The target is a ROK family protein from a Mesorhizobium species.

Target sequence: MNGVAREANHFFYVFVGEGVGGGIVMKGEPYRGNSGNAGEFGHLLVDPEGPPCYCGNRGCLGQYLSLSSLRRFQATCPGTTAESTEEEWLNGAARALSLALVTIENLLDPEMIVLGGAAPRQLLARLYDHVGELRPSVRLGRQKRLILSDLGERSASLGASALPIIAVTSPF

Starting minibinder: DDRDRIVLVFDLARYVNADDRFRLEIMKDIFAFITDRRAKKHGARVKVFPSPDGKILELTIERV

Structure prediction before any mutation:
């Protein structure tokens, strides 16, 4: 029973930029973890035979999905067009991301997983499209599980259900 | 003036190590996403104003 399954109470946020990270939201509040390291999505191991990572492991998600990884991929593919190189990177990034998303679903059972971050919007949209239909998880039901972040452009908000430390209403 | 406006202020350092700008940016996105999702349900737009050190986040919610 869950009459509020699509509210932002239980979700995972995937941040793609120069690096890759994430955040866990439970009951409308970010989960910090013991040391403030909860949600280190970019270091999720998706390929034990993959590229080395600064953390000391191989095959961290961030090595496939970050903007820095795109630049490294482009630098190692001389003689190819920028468009075909980016497309090949996107296929690999989407494959790695797809594996990571199944893990997140099975571990956290979120209402949704949000794809966002500092990367160019067009690149995020292409990554979203390349992921396509998510891999199976233990989760039941036919629900849209991955959402591309679209920070809005609309009017007047009540904002009251957000969990701020301080909420201030302007006298305007 | 006739505008309806709500200002929310969050201390992002409560949720991550405050010396980690990358994690602060992620928290900023999370709170902005939550607020934007609610703003859209009520026809409102969210503007995002992080402090220079990234530790305090102001979100302004306005009718269009």
């Amino acid at each position: 029973m869950n009459g509020v399954a699509r509210e932002a109470n239980h979700f995972f946020y995937v941040f793609v930029g120069e690096g890759v990270g994430g955040g866990i939201v439970m009951k409308g509040e970010p989960y910090r973890g013991n040391s403030g390291n909860a949600g280190e999505f970019g270091h999720l191991l998706v390929d034990p035979e993959g590229p080395p990572c600064y953390c000391g492991n191989r095959g961290c998600l961030g090595q496939y999905l970050s903007l820095s990884s795109l630049r490294r991929f482009q630098a190692t593919c001389p003689g190819t067009t920028a468009e075909s190189t980016e497309e090949e990177w996107l296929n690999g990034a989407a494959r790695a991301l797809s594996l990571a998303l199944v893990t997140i679903e099975n571990l956290l059972d979120p209402e949704m997983i949000v794809l966002g971050g500092a990367a160019p919007r067009q690149l995020l949209a292409r990554l979203y499209d390349h992921v396509g239909e998510l891999r199976p998880s233990v989760r039941l039901g036919r629900q849209k599980r991955l959402i591309l972040s679209d920070l809005g452009e609309r009017s007047a908000s009540l904002g009251a259900s957000a969990l701020p430390i301080i909420a201030v209403t302007s006298p305007f | 003036d006739d505008r309806d406006r709500i200002v929310l202020v969050f201390d992002l350092a409560r949720y991550v190590n405050a010396d980690d700008r990358f994690r602060l940016e992620i928290m900023k996105d999370i709170f902005a996403f939550i607020t934007d999702r609610r703003a859209k349900k009520h026809g409102a737009r969210v503007k995002v104003f992080p402090s220079p050190d990234g530790k305090i986040l102001e979100l302004t919610i306005e009718r269009v």

All structures and binding outcomes here are computed predictions, not measurements.

Problem: Does Arg5Ile/Arg38Leu reduce predicted binding? Neither binder arginine, in the first strand or the helix, holds a steady target contact.

Solution: Yes, it reduces it, so the starting design remains the baseline. The binder shifts, but neither new side chain engages the target, leaving the decline unexplained.

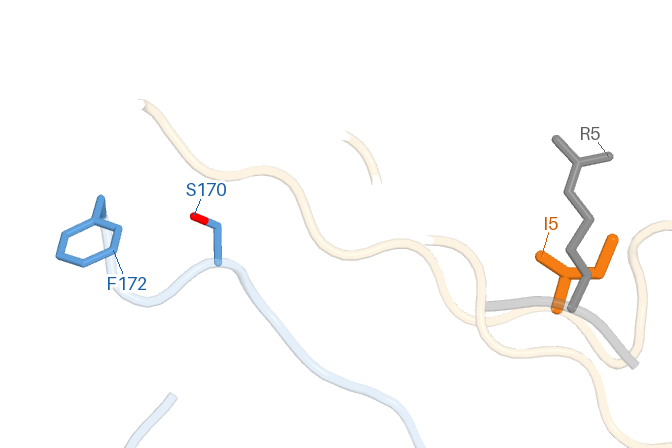
Arg5Ile near target Ser170 and Phe172, with the old side chain gray, the new one orange and target residues blue. The close-ups each come from a single predicted structure, whose polar contacts are dashed; only those that persist from model to model count as bonds in the text.

Problem: Does Arg21Pro/Arg23Lys qualify as a predicted improvement? In the binder's helix, Arg21 has no regular partner, while Arg23 rests against target Asn37 and forms a salt bridge with Glu40.

Solution: It qualifies and becomes the baseline. Lys23 keeps the salt bridge, and Pro21 stays clear. The binder repositions: its Val7 backbone hydrogen-bonds to target Ile166, and its Leu8 and Phe10 meet target Val168 and Phe172, which may explain the gain.

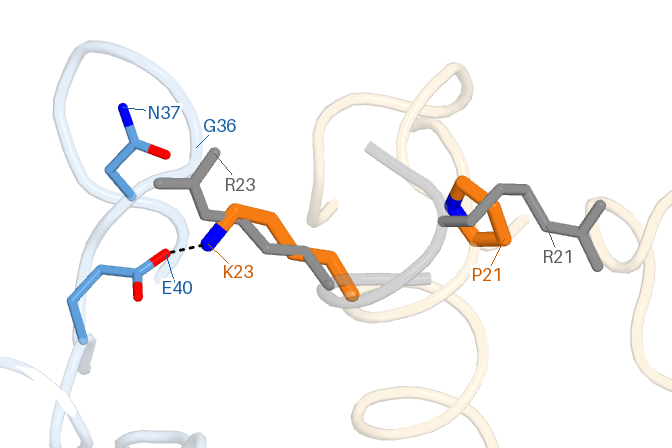
Arg23Lys/Arg21Pro with target Gly36, Asn37 and Glu40.

Problem: Should we expect improvement from Val7Pro/Lys23Glu/Arg37Pro/Arg38Tyr? Binder Val7 makes backbone hydrogen bonds to target Ile166 and Val168, while Lys23, Arg37 and Arg38 contact target Glu40, Met112 and Phe172, respectively.

Solution: No, expect a steep decline, with no reliable complex predicted. Proline lacks a backbone hydrogen-bond donor, so it could disrupt both strand pairing and helix, and Glu23 would probably repel target Glu40.

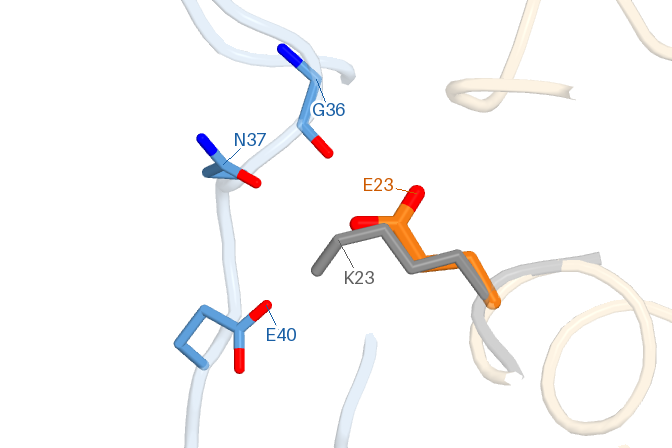
Lys23Glu, laid onto the earlier pose, with target Gly36, Asn37 and Glu40.

Problem: Does Arg37Tyr/Phe49Gly compromise binding? Binder Arg37 lies against target Met112, and Phe49, in the second strand, grazes target Ala156 and Gly159.

Solution: No, predicted binding is intact, and the baseline stays. Tyr37 spreads across target Arg6, Glu7, Ala8 and Met112 and hydrogen-bonds to the Arg6 backbone. Gly49 loses contact, and binder Arg45 nears the like-charged target Arg154, so gains and losses may cancel.

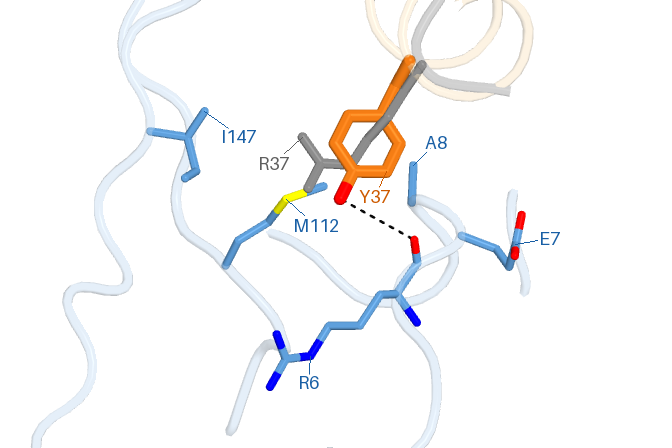
Arg37Tyr with target Arg6, Glu7, Ala8 and Met112.

Problem: Does Ile6Arg/Ala32Leu/Val48Pro/Pro50Val reduce binding? The binder's helical Ala32 touches target Leu151. In its strands, Ile6 brushes target Ile166, and Val48 and Pro50 brush target Ala156.

Solution: No, predicted binding increases, making this the baseline. Only Leu32 holds a steady contact, still with target Leu151, and the binder moves, giving up its Val7 and Leu8 contacts with target Ile166 and Val168. A larger hydrophobic side chain plausibly suits Leu151, but no mutation can be credited alone.

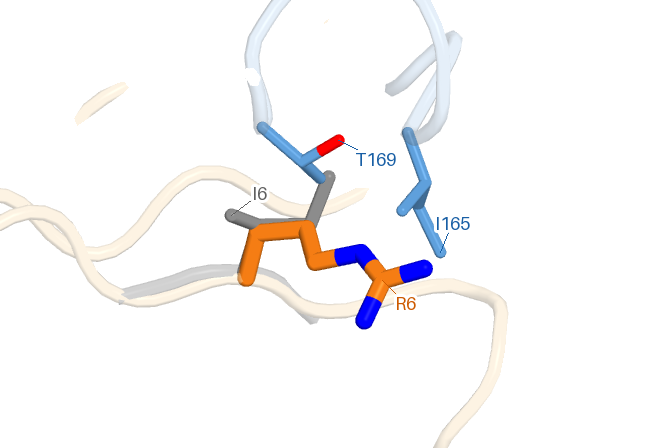
Ile6Arg near target Ile165 and Thr169, with the old binder laid onto the new pose.

Problem: Does Arg3Lys/Ile30Gln make the cut as an improvement? The binder's loop residue Arg3 is unengaged, while its helical Ile30 sits against target Tyr13 and Gly23.

Solution: It doesn't; predicted binding falls sharply. Gln30 keeps those neighbours, adds target Val25 and Pro30, and hydrogen-bonds to the Ile24 backbone, while binder Phe33 trades target Tyr13 for Leu151. Burying a polar amide in this largely nonpolar patch probably costs more than the bond repays.

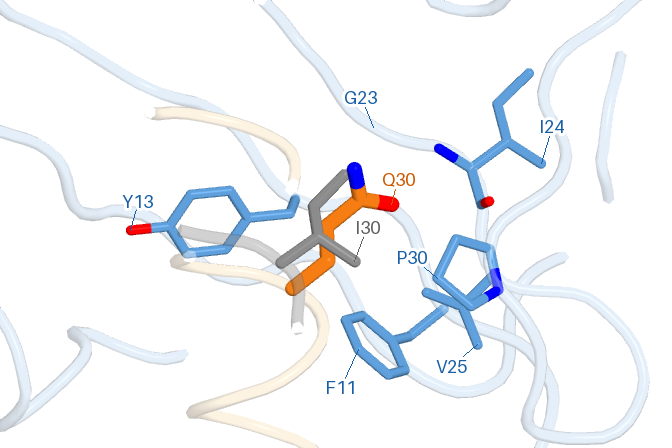
Ile30Gln with target Tyr13, Gly23, Ile24, Val25 and Pro30.

Problem: If we introduce Arg5Tyr/Arg63Met, should the binder improve? Neither of these strand arginines consistently touches the target.

Solution: No, expect no meaningful change, so the baseline stands. The pose moves, but both replacements also lack steady partners.

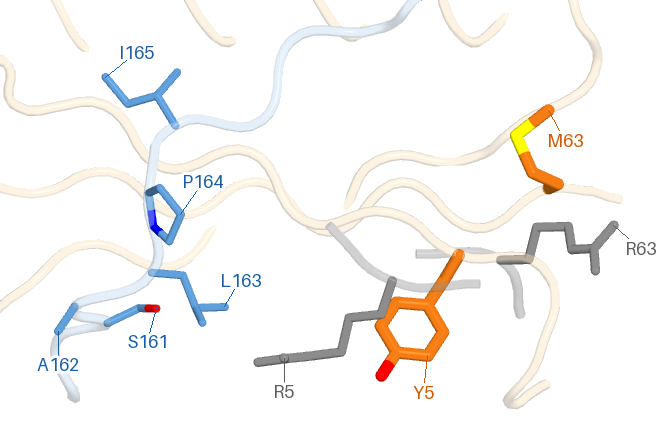
Arg5Tyr/Arg63Met with target Ser161 through Ile165.

Problem: Can you tell me if Asp4Glu/Arg63Pro compromises binding? Both binder residues, in a loop and the third strand, lack stable target contacts.

Solution: Predicted binding is intact, and the baseline is kept. Neither replacement engages, and the shifted binder seems to tolerate its Phe33 leaving target Ile147.

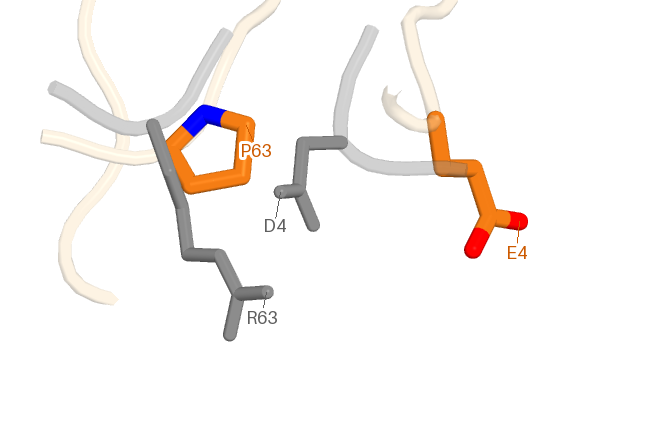
Arg63Pro/Asp4Glu, with the old binder laid onto the new pose and no target residue close enough to draw.

Problem: Does Phe10Tyr/Ala44Arg weaken binding? Neither binder strand position has a steady target partner in this baseline.

Solution: No, predicted binding holds, and the baseline is unchanged. Both positions stay unengaged, and a new contact between binder Phe49 and target Ala162 brings no evident benefit.

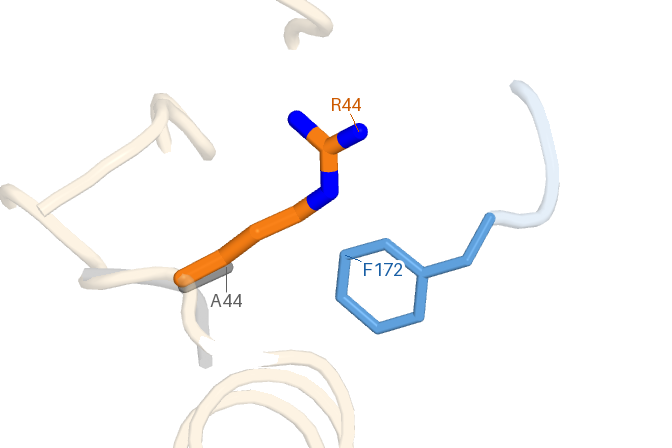
Ala44Arg near target Phe172, with the old binder laid onto the new pose.

Problem: If only improvements are worth making, does Arg5Ile/Tyr15Asp qualify? Binder Arg5 is unengaged, while Tyr15, in a loop, lies against target Glu29 and Pro30 and hydrogen-bonds to Glu29.

Solution: It doesn't; predicted binding goes down. Asp15 contacts target Arg32 instead, the shift brings binder Arg14 near that same positive charge, and binder Phe33 leaves target Tyr13. Losing the ring probably hurts, although Arg5Ile also appeared in an earlier decline.

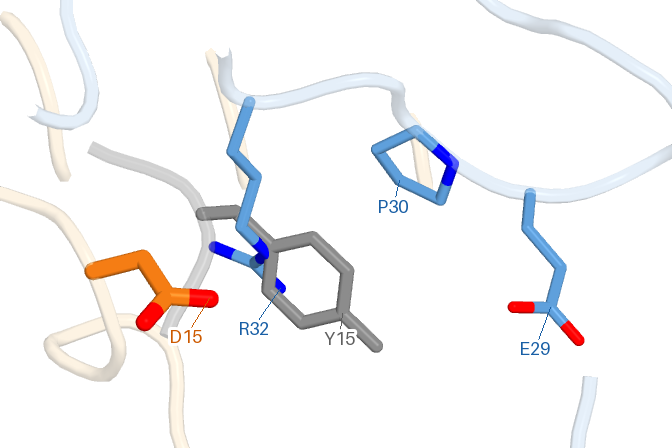
Tyr15Asp with target Glu29, Pro30 and Arg32.

Problem: Should Ala44Arg/Arg45Lys improve the binder? These neighbours in its second strand make no lasting target contact.

Solution: No, expect much the same binding, so the baseline stays. The new side chains also find no partner, which probably explains why little changes.

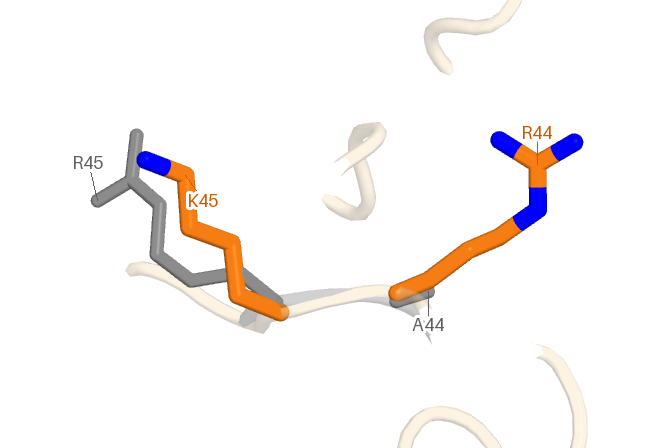
Arg45Lys/Ala44Arg, with the old binder laid onto the new pose and no target residue within drawing range.

Problem: Is binding compromised by Tyr15Ile/Glu62Lys? Binder Tyr15 engages target Glu29 and Pro30, while Glu62, in the third strand, has no steady partner.

Solution: Yes, predicted binding suffers. Ile15 makes only a backbone hydrogen bond to target Arg32, Lys62 stays unengaged, and the shift takes binder Phe33 off target Tyr13 and Ile147. This again suggests that tyrosine's ring and hydroxyl help seat the binder.

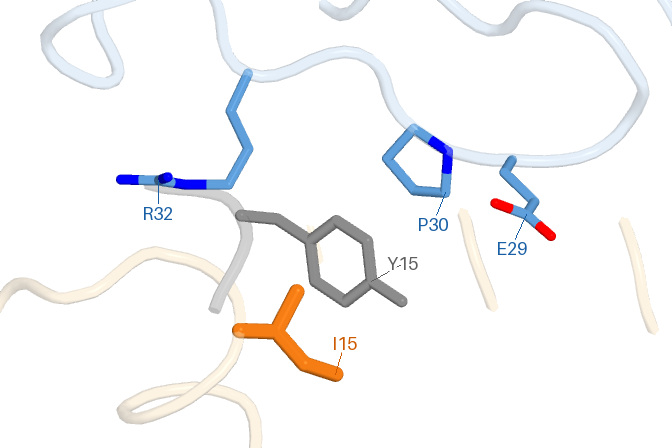
Tyr15Ile with target Glu29, Pro30 and Arg32.

Problem: Does Phe22Leu/Ile26Tyr/Asp29Ile/Val64Leu reduce binding? Along the binder's helix, Phe22 covers target Phe15 and Gly19 through Gly21, and Ile26 meets target Phe15, Gly21 and Gly22. Binder Asp29 touches target Phe15 and hydrogen-bonds to Tyr13, while the terminal Val64 is free.

Solution: Yes, predicted binding drops greatly. The pose changes, and Leu22 leaves its patch for target Phe172. Tyr26 hydrogen-bonds to the target Gly21 backbone, but Ile29 cannot hydrogen-bond to Tyr13. The glycine-rich surface probably needs a close fit, though the mutations' effects cannot be separated.

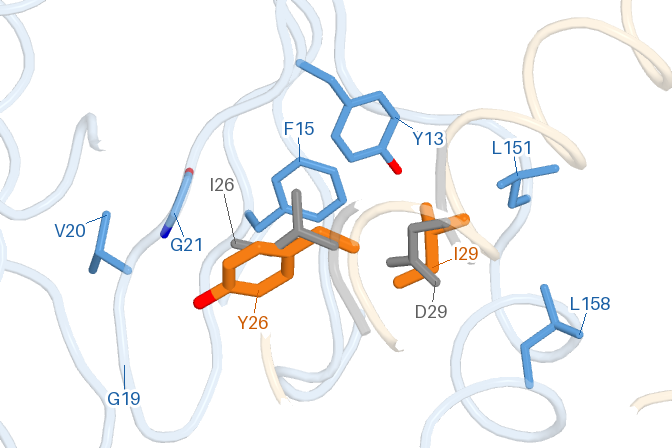
Ile26Tyr/Asp29Ile with target Tyr13, Phe15 and Gly19 through Gly21.

Problem: Does Val16Ala/Lys28Ala count as an improvement? The binder's loop residue Val16 skims target Arg32 and Gly36, and its helical Lys28 has no regular contact.

Solution: It does; predicted binding rises, and this becomes the baseline. Ala16 still skims target Arg32, and Ala28 stays free. Binder Asn17 now hydrogen-bonds to target Arg32 and the Ser35 backbone. A smaller neighbour may let the loop settle, even though binder Asp20 approaches the like-charged target Glu40.

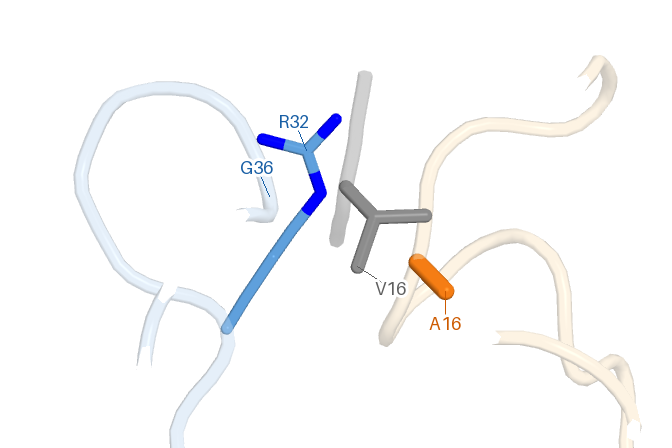
Val16Ala with target Arg32 and Gly36.

Problem: Would we expect Ala13Lys/Lys23Tyr/Ile30Ser/Arg38Lys to help? Binder Lys23 pairs with target Glu40 and hydrogen-bonds to the Gly22 and Ala38 backbones. Binder Ile30 contacts target Tyr13, Gly23 and Val25, Arg38 meets target Val4, and Ala13 grazes target Arg32.

Solution: No, expect a large decline, with no dependable binding mode. Tyr23 cannot form the salt bridge, and Ser30 is small and polar, so two anchors are probably lost together.

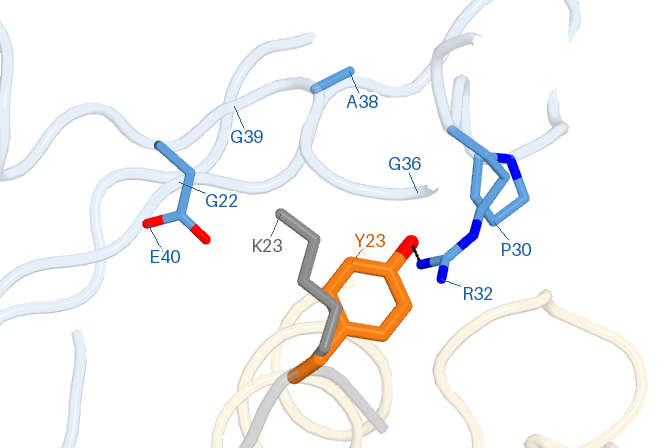
Lys23Tyr with target Gly22, Ala38 and Glu40.

Problem: Does Tyr15Trp/Lys23Asn/Glu25Lys/Ile26Glu compromise binding? Binder Tyr15 rests on target Glu29 and Pro30, and Lys23 pairs with target Glu40. Binder Glu25 and Ile26 touch target Phe15, with Ile26 also reaching Gly21.

Solution: Yes, predicted binding is severely compromised, and no convincing complex emerges. Removing the positive charge at 23 and burying a negative one at 26 are likely causes, though neither is isolated.

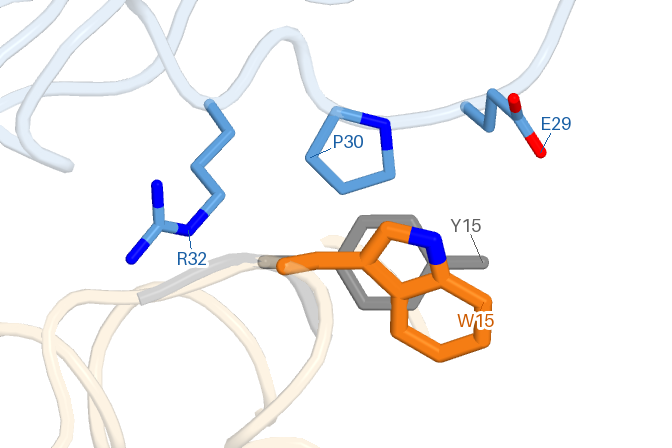
Tyr15Trp, laid onto the earlier pose, with target Glu29, Pro30 and Arg32.

Problem: Does Arg3Gly/Asp29Glu lower binding? Binder Arg3 is unengaged, while Asp29 hydrogen-bonds to target Tyr13 and Ser155 and lies against Tyr13 and Phe15.

Solution: No, predicted binding holds, and the baseline stands. Glu29 keeps those interactions and reaches target Leu151 and the Gly117 backbone, while binder Ile30 loses target Val25. Either acid appears to suit this site.

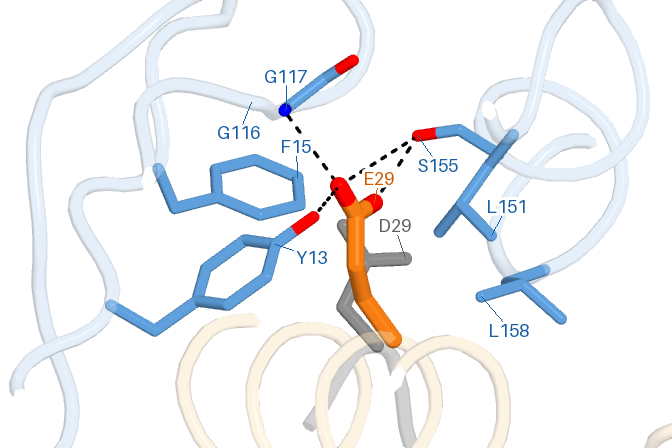
Asp29Glu with target Tyr13, Phe15, Gly117, Leu151 and Ser155.

The best design carries Ile6Arg/Val16Ala/Arg21Pro/Arg23Lys/Lys28Ala/Ala32Leu/Val48Pro/Pro50Val and is predicted to bind far better than the start.

Final sequence: DDRDRRVLVFDLARYANADDPFKLEIMADIFLFITDRRAKKHGARVKPFVSPDGKILELTIERV

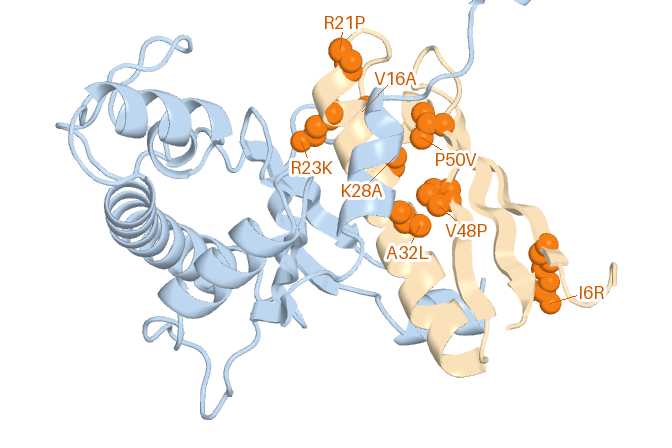
The final complex, with the target pale blue, the binder pale orange and side chains differing from the start as orange spheres.

The predictions favor a binder helix that presents a hydrophobic face to the target's strands. Binder Phe22 and Ile26 cover target Phe15 and the glycine-rich stretch, Ile30 meets target Tyr13, Gly23 and Val25, and Phe33 contacts target Phe11, Tyr13, Met112 and Val114. Alongside them, binder Leu32 meets target Leu151, and Pro48 and Val50 end up against target Leu158.

Around this core, the models favor a positive residue, preferably lysine, at binder position 23 for target Glu40, and an acid at 29 for target Tyr13 and Ser155. In the loop, they favor tyrosine at 15 for target Glu29 and Pro30, and possibly a small residue at 16, with Asn17 reaching target Arg32.

Variants with polar residues at 26 or 30, no positive charge at 23, or a replacement for Tyr15 all fare worse in prediction, although always alongside other mutations. Extra contacts alone do not ensure a predicted gain, and changes confined to unengaged positions mostly make little difference.